# Refining a minibinder against a CinA C-terminal domain-containing protein

The target is a CinA C-terminal domain-containing protein from Actinomycetes.

Target sequence: MTPGPDAVEVVRLLRERGETIATAESLTGGLLCAALVDVPGASDVVVGGLVAYATQVKTDVLGVDPDLVTVRGTVDPDVAVAMAASVHHLLGSDWGVSTTGVAGPGPSEGKSAGTVHVGIDGPGSREVSVPLALSGDRDEVRAATVAAALSHLVARLDPESRESHPSPSR

Starting binder: MLSERARKIVDRIVERVIEKRGEEEPEVEYLPASEEYGPYKDGDFMLLIIIFPNKKIPVKIYVNLR

Predicted starting complex, target first:
């Protein structure tokens, strides 16, 4: 299997920065971590990944606020951020990236298939959630989520994409 | 076989679960990462399966052995 160009770029940028990454994955079930691991040299930067498919894993292991989950469900931008922030602490990496959403078929938590949030947290960077509205079947939504997560990681790691001066905002 | 990194990760997760839920220490299984246990083929990774006594829901964690 040939690694995708964005996965190669994420690994390259992390190696240049001397930084590491961990994943927390719900709907993608480990596919994001695997996409990174496929890259030669990934073992220098990928610490690991946690599959948090069950809600209970999100609240009890990753520390997502149970009240938030009760009100908003697990497919939520704040849940994605919390998952990303927690996973890099737990696994001991510099960056965390998370995926949560509805792969389908059919809706979940009152949200249509293709509703996805990607969380990213890392050093010198404001945590972010990236909302996605994806089309396709379950496999296509999961694959598109991986692709989007990698693309946004490149954007956050690339010095050219960060020409503005990152700082704590709000 | 368990690296220092994997041990620290297990300790942190177990501590959080015990504090958060007030439960007994979970079981931890250590398996090679492979297509049998996830989307991984092989490599420098290990699969940790943490089984909580009262919930029976496994948590899958892929951990770099380096």

All structures and outcomes here are computed predictions of the interface, not laboratory measurements.

## The contacts around target S43

Step 1 makes the change D44E in a binder loop, where D44 rests against target S43. The change likely favors complex formation, and the variant becomes the current lead. E44 only grazes target S43, so the contacts do not explain the gain.

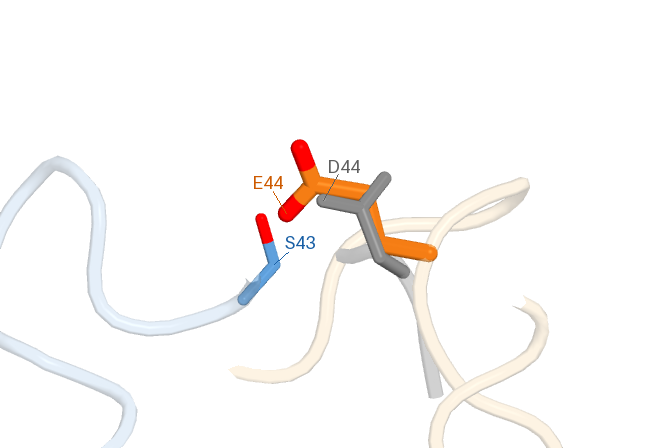
D44E beside target S43, with the old side chain in gray, the new one in orange and target residues in blue. The close-ups each come from a single predicted structure, whose polar contacts are dashed; the discussion ignores those that don't recur across predictions.

Step 2 tries R66K at the binder's C-terminus, where R66 forms a salt bridge with target D44. Scoring places the variant about level with the current lead, so R66 stays. K66 keeps the bridge and lies against target S43, suggesting that either positive side chain serves.

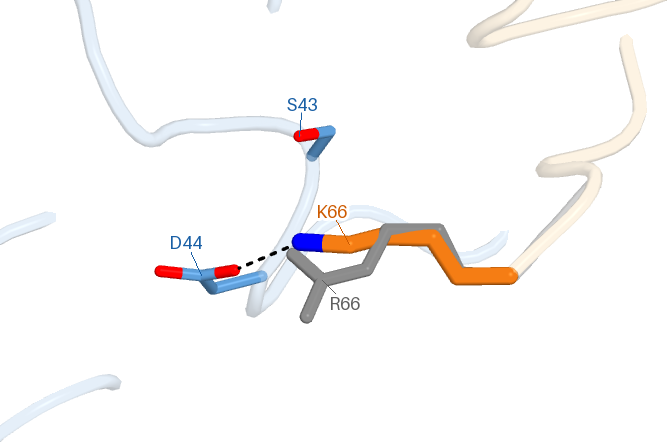
R66K with target S43 and D44.

## The third strand and the first helix

Step 3 combines E44G/V59L/K60R. E44 grazes target S43, while on the binder's third strand V59 contacts target L50 and V57, and K60 lies against target V51 and pairs with its backbone. This variant is predicted to bind less tightly than the current lead and is dropped. G44 has no stable contact, L59 trades target L50 for V61, and R60 keeps only the backbone bond. Poorer strand packing or a looser loop could be responsible.

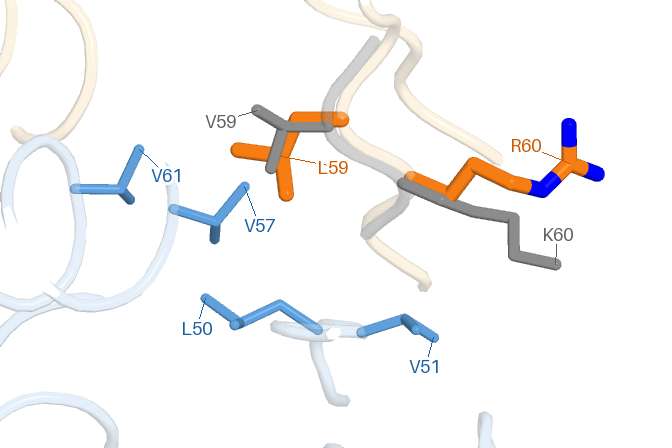
V59L and K60R with target L50, V51, V57 and V61.

Step 4 puts R5M/I9F/R12N into the first helix. R5 touches target V47, I9 touches target L91, and R12 leans on target L90 and hydrogen-bonds to its backbone. The predicted interaction suffers greatly, and the changes are discarded. No reliable pose emerges, so crowding by phenylalanine and the short reach of asparagine remain guesses.

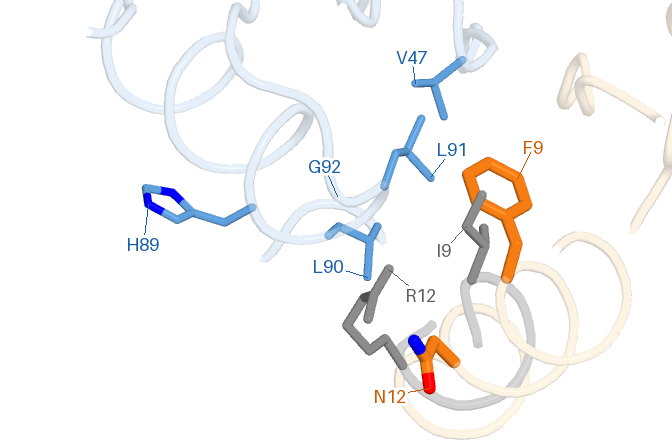
R12N and I9F near target V47, H89, L90 and L91.

Step 5 returns to the strand with V59I/K60V/I61L. V59 meets target L50 and V57, K60 pairs with target V51, and I61 sits on target L50. The set likely disfavors complex formation and is not kept. I59 adds target V61, V60 preserves the pairing, and L61 shifts to target L91, while binder R16, P39 and K55 lose contacts. Reshaping adjacent side chains together may disturb how the binder sits.

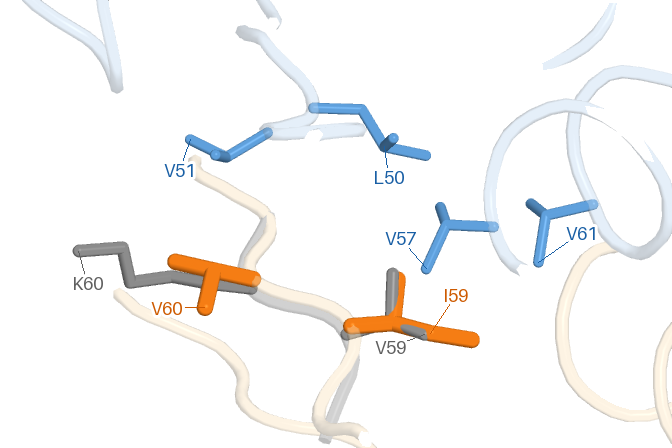
V59I and K60V with target L50, V51, V57 and V61.

## The loop near target V37 and the middle of the strand

Step 6 tests Y40V/K60P. Y40 lies against target C33 and V37, and K60 against target V51. Scoring places the variant above the current lead, and both changes carry forward. V40 adds target A34, and P60 keeps the backbone bond, presumably through its carbonyl, since proline has no amide hydrogen. Binder P39 moves from target A34 and V37 to G30, D42 reaches target V37, and E44 hydrogen-bonds to target S43, although R5 leaves target V47. Valine may let the loop settle, or proline may stiffen the strand; their effects cannot be separated.

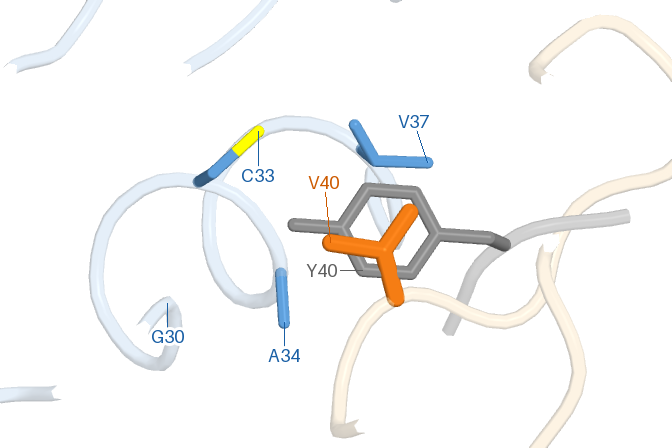
Y40V with target G30, C33, A34 and V37, the old binder overlaid on the new pose.

Step 7 makes the single change I61S, where I61 covers target L50. Taken alone, this change is expected to leave binding far weaker than in the current lead, and it is rejected. The variant cannot be placed reliably on the target, probably because small, polar serine is a poor cover for a hydrophobic patch.

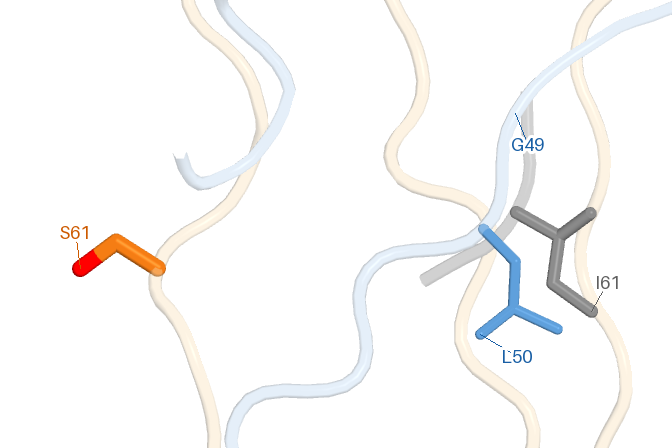
I61S with target G49 and L50, the variant overlaid on the earlier design's pose.

Step 8 tries P58S/I61L. P58 only brushes target V57, and I61 sits on target L50. The predicted interaction benefits, making this the current lead. S58 remains peripheral, while L61 spans target L50 and L91. Binder I57 gains target D60, though F52 loses target V61 and V59 loses target V57. Leucine may help when it reaches target L91 without giving up L50, unlike in step 5, but P58S could also contribute.

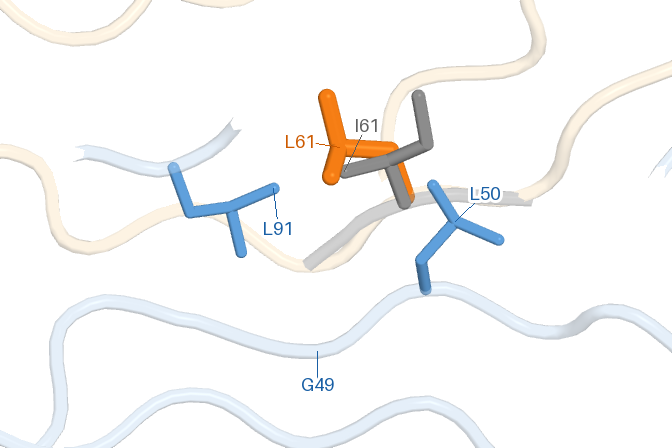
I61L with target G49, L50 and L91.

## The helix face and the strand's flanks

Step 9 introduces V17L/K20R in the helix. V17 touches target V61, and K20 has no lasting contact in the current lead. The pair likely disfavors complex formation strongly and is dropped. Both new side chains reach target D60, and binder I13 and V59 gain contacts, but I57 leaves target D60 and R66 loses its hydrogen bond to target S43. The added bulk may shift the binder unfavorably.

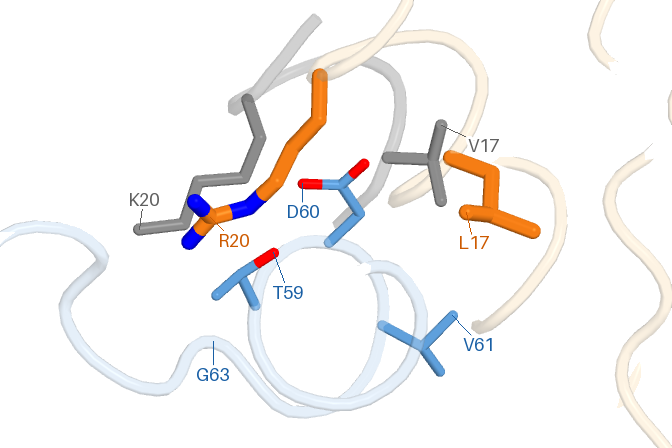
K20R and V17L with target T59, D60, V61 and G63.

Step 10 pairs R21A/N64L. R21 has no stable contact here. N64 lies against target V47, pairs with its backbone, and also hydrogen-bonds to the backbone of target S43 and V46. Scoring puts the variant far below the current lead, which stands. A21 stays out of contact. L64 keeps the backbone pairing and touches target V37, S43 and V46, but its side chain cannot hydrogen-bond. Binder E44 and F45 also lose contacts. The missing amide is a plausible cause, though it is not tested alone.

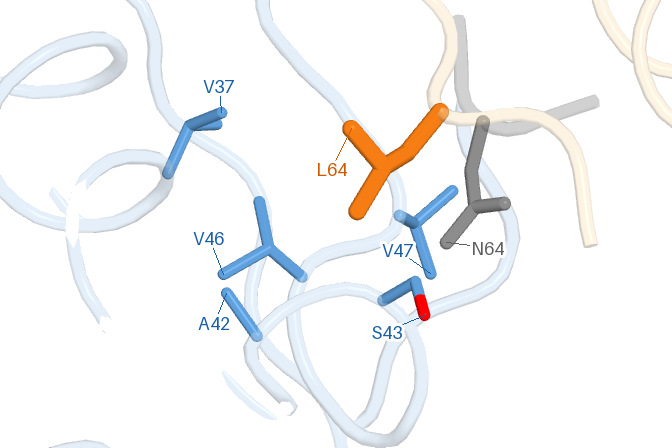
N64L with target V37, S43, V46 and V47.

Step 11 combines I13V/D42S/L48V. I13 skims target L50, V61 and L90, D42 touches target V37, and L48, on the second strand, has no lasting target contact. This variant is predicted to bind more tightly than the current lead and replaces it. V13 settles on target L90, S42 eases away from target V37, and V48 stays off the interface. Binder F52 and V59 recover the contacts lost in step 8, while R16 and I57 give up some packing. Smaller side chains may let helix and strand seat better together.

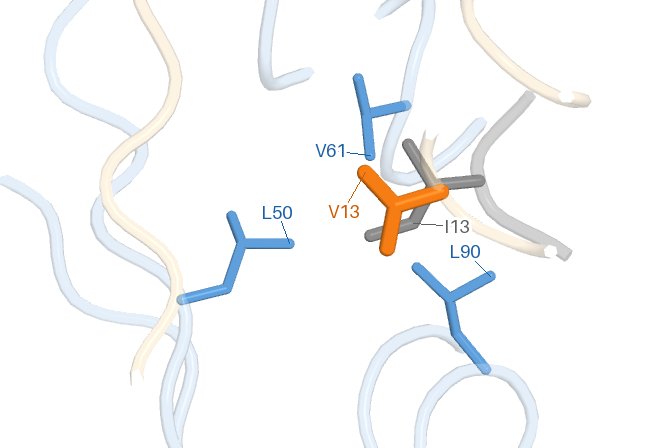
I13V with target L50, V61 and L90.

Step 12 tests V59Q/R66T. V59 contacts target L50 and V57, while R66 hydrogen-bonds to target S43 and forms a salt bridge with target D44. The modelled interaction suffers badly, so neither change is kept. Q59 loses target L50, and T66 merely brushes target S43. A polar group on a hydrophobic patch and a lost charge pair may both be costly.

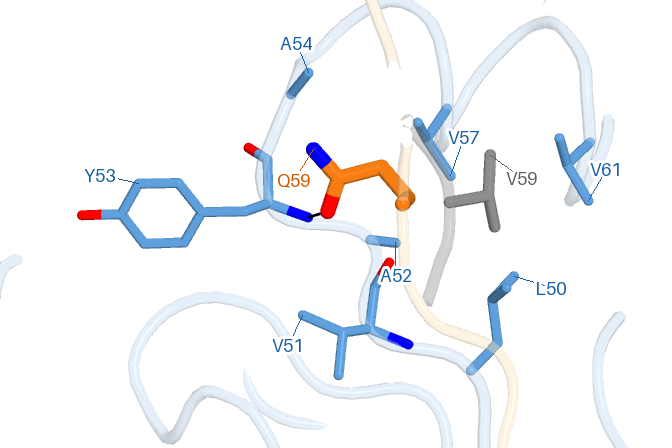
V59Q among target residues including L50, V51, V57 and V61.

Step 13 tries R5E/V13I. R5 skims target V47, and V13 rests on target L90. The pair likely leaves complex formation about unchanged, and the current lead stays. E5 makes no stable contact, I13 adds target V61, and binder R66 loses its hydrogen bond to target S43. Unless the changes offset each other, position 13 accepts either branched side chain.

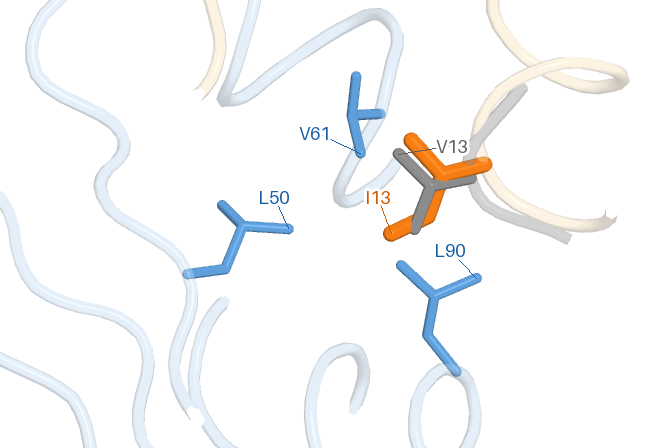
V13I with target L50, V61 and L90.

## The patch around target L50 and the polar rim

Step 14 makes R21N/L61K. In the current lead, R21 forms a salt bridge with target D60, and L61 spans target L50 and L91. Scoring places the variant far lower, and it is discarded. No dependable pose is found. Burying lysine's charge between leucines is a likely penalty, and removing the salt bridge may add to it.

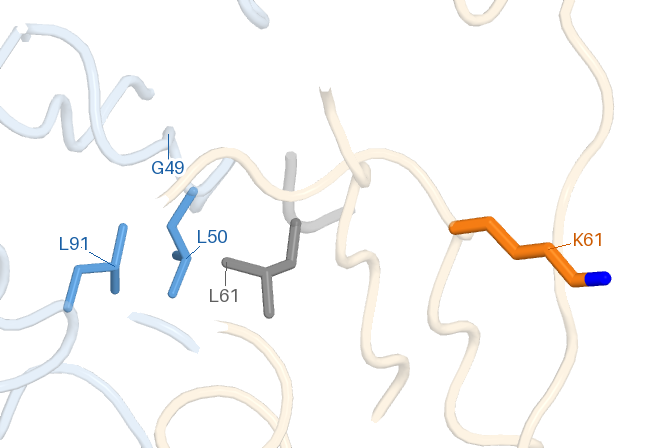
L61K with target G49, L50 and L91, the variant overlaid on the earlier design's pose.

Step 15 tries F52L/L61S. F52 lies on target V61, and L61 on target L50 and L91. The variant is expected to bind less tightly than the current lead and is set aside. Both new side chains make only glancing contact, and binder V59 loses target L50. The drop is milder than in step 7, but again suggests that lost hydrophobic cover matters.

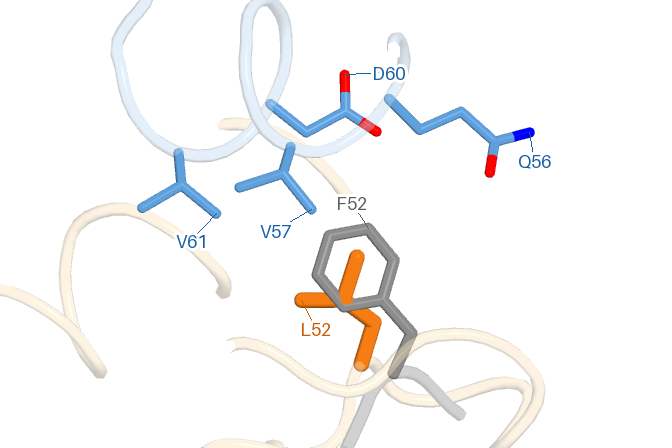
F52L with target Q56, V57, D60 and V61.

Step 16 tests E44D/R66K. Both old residues hydrogen-bond to target S43, and R66 also pairs with the charge of target D44. The predicted interaction is essentially unaffected, so the current lead stays. Binder D44 and K66 preserve these bonds, suggesting that glutamate's advantage in step 1 depends on its surroundings.

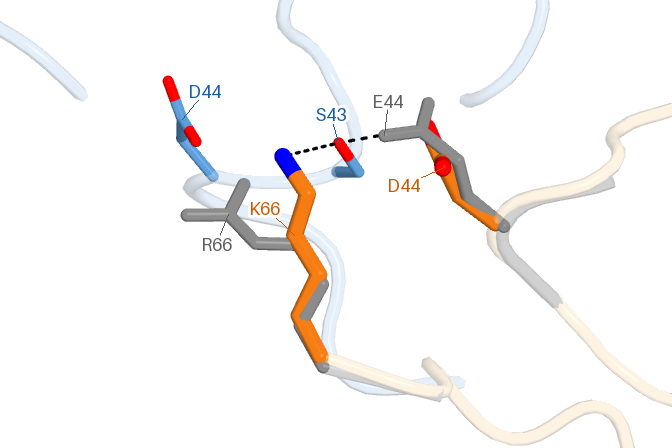
R66K and E44D with target S43 and D44.

## The whole interface

The best design comes from step 11 and carries I13V/Y40V/D42S/D44E/L48V/P58S/K60P/I61L. It ranks far above the starting binder, and its interface is predicted with confidence.

Final sequence: MLSERARKIVDRVVERVIEKRGEEEPEVEYLPASEEYGPVKSGEFMLVIIIFPNKKISVPLYVNLR

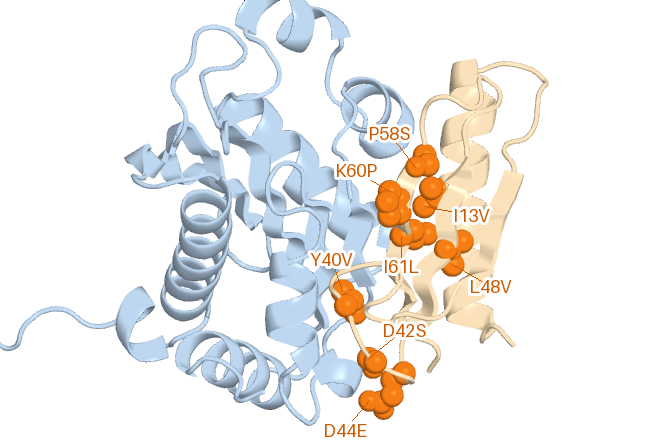
The whole final complex, with the target in pale blue, the binder in pale orange and side chains that differ from the start as orange spheres.

The predictions favor a binder strand whose backbone at positions 60, 62 and 64 pairs with target V51, G49 and V47. Along it, they favor valine at 59 and leucine at 61 to cover target L50, V57 and L91, and asparagine at 64 to hydrogen-bond to the target backbone.

Around the strand, the favored design has compact hydrophobic residues at 9 and 13 against target L91 and L90, arginines at 12 and 16 reaching the target backbone, valine at 40 near target V37, and phenylalanine at 52 on target V61. Support for these choices comes from modelled contacts and grouped changes. At the rim, either acidic residue appears workable at binder position 44, as does arginine or lysine at 66 opposite target D44.

The clearest thing to avoid is a polar or charged residue at binder position 61. Grouped changes also argue against a polar residue at 59, losing the amide at 64 or the positive charge at 66, and extra bulk at 9, 17 and 20.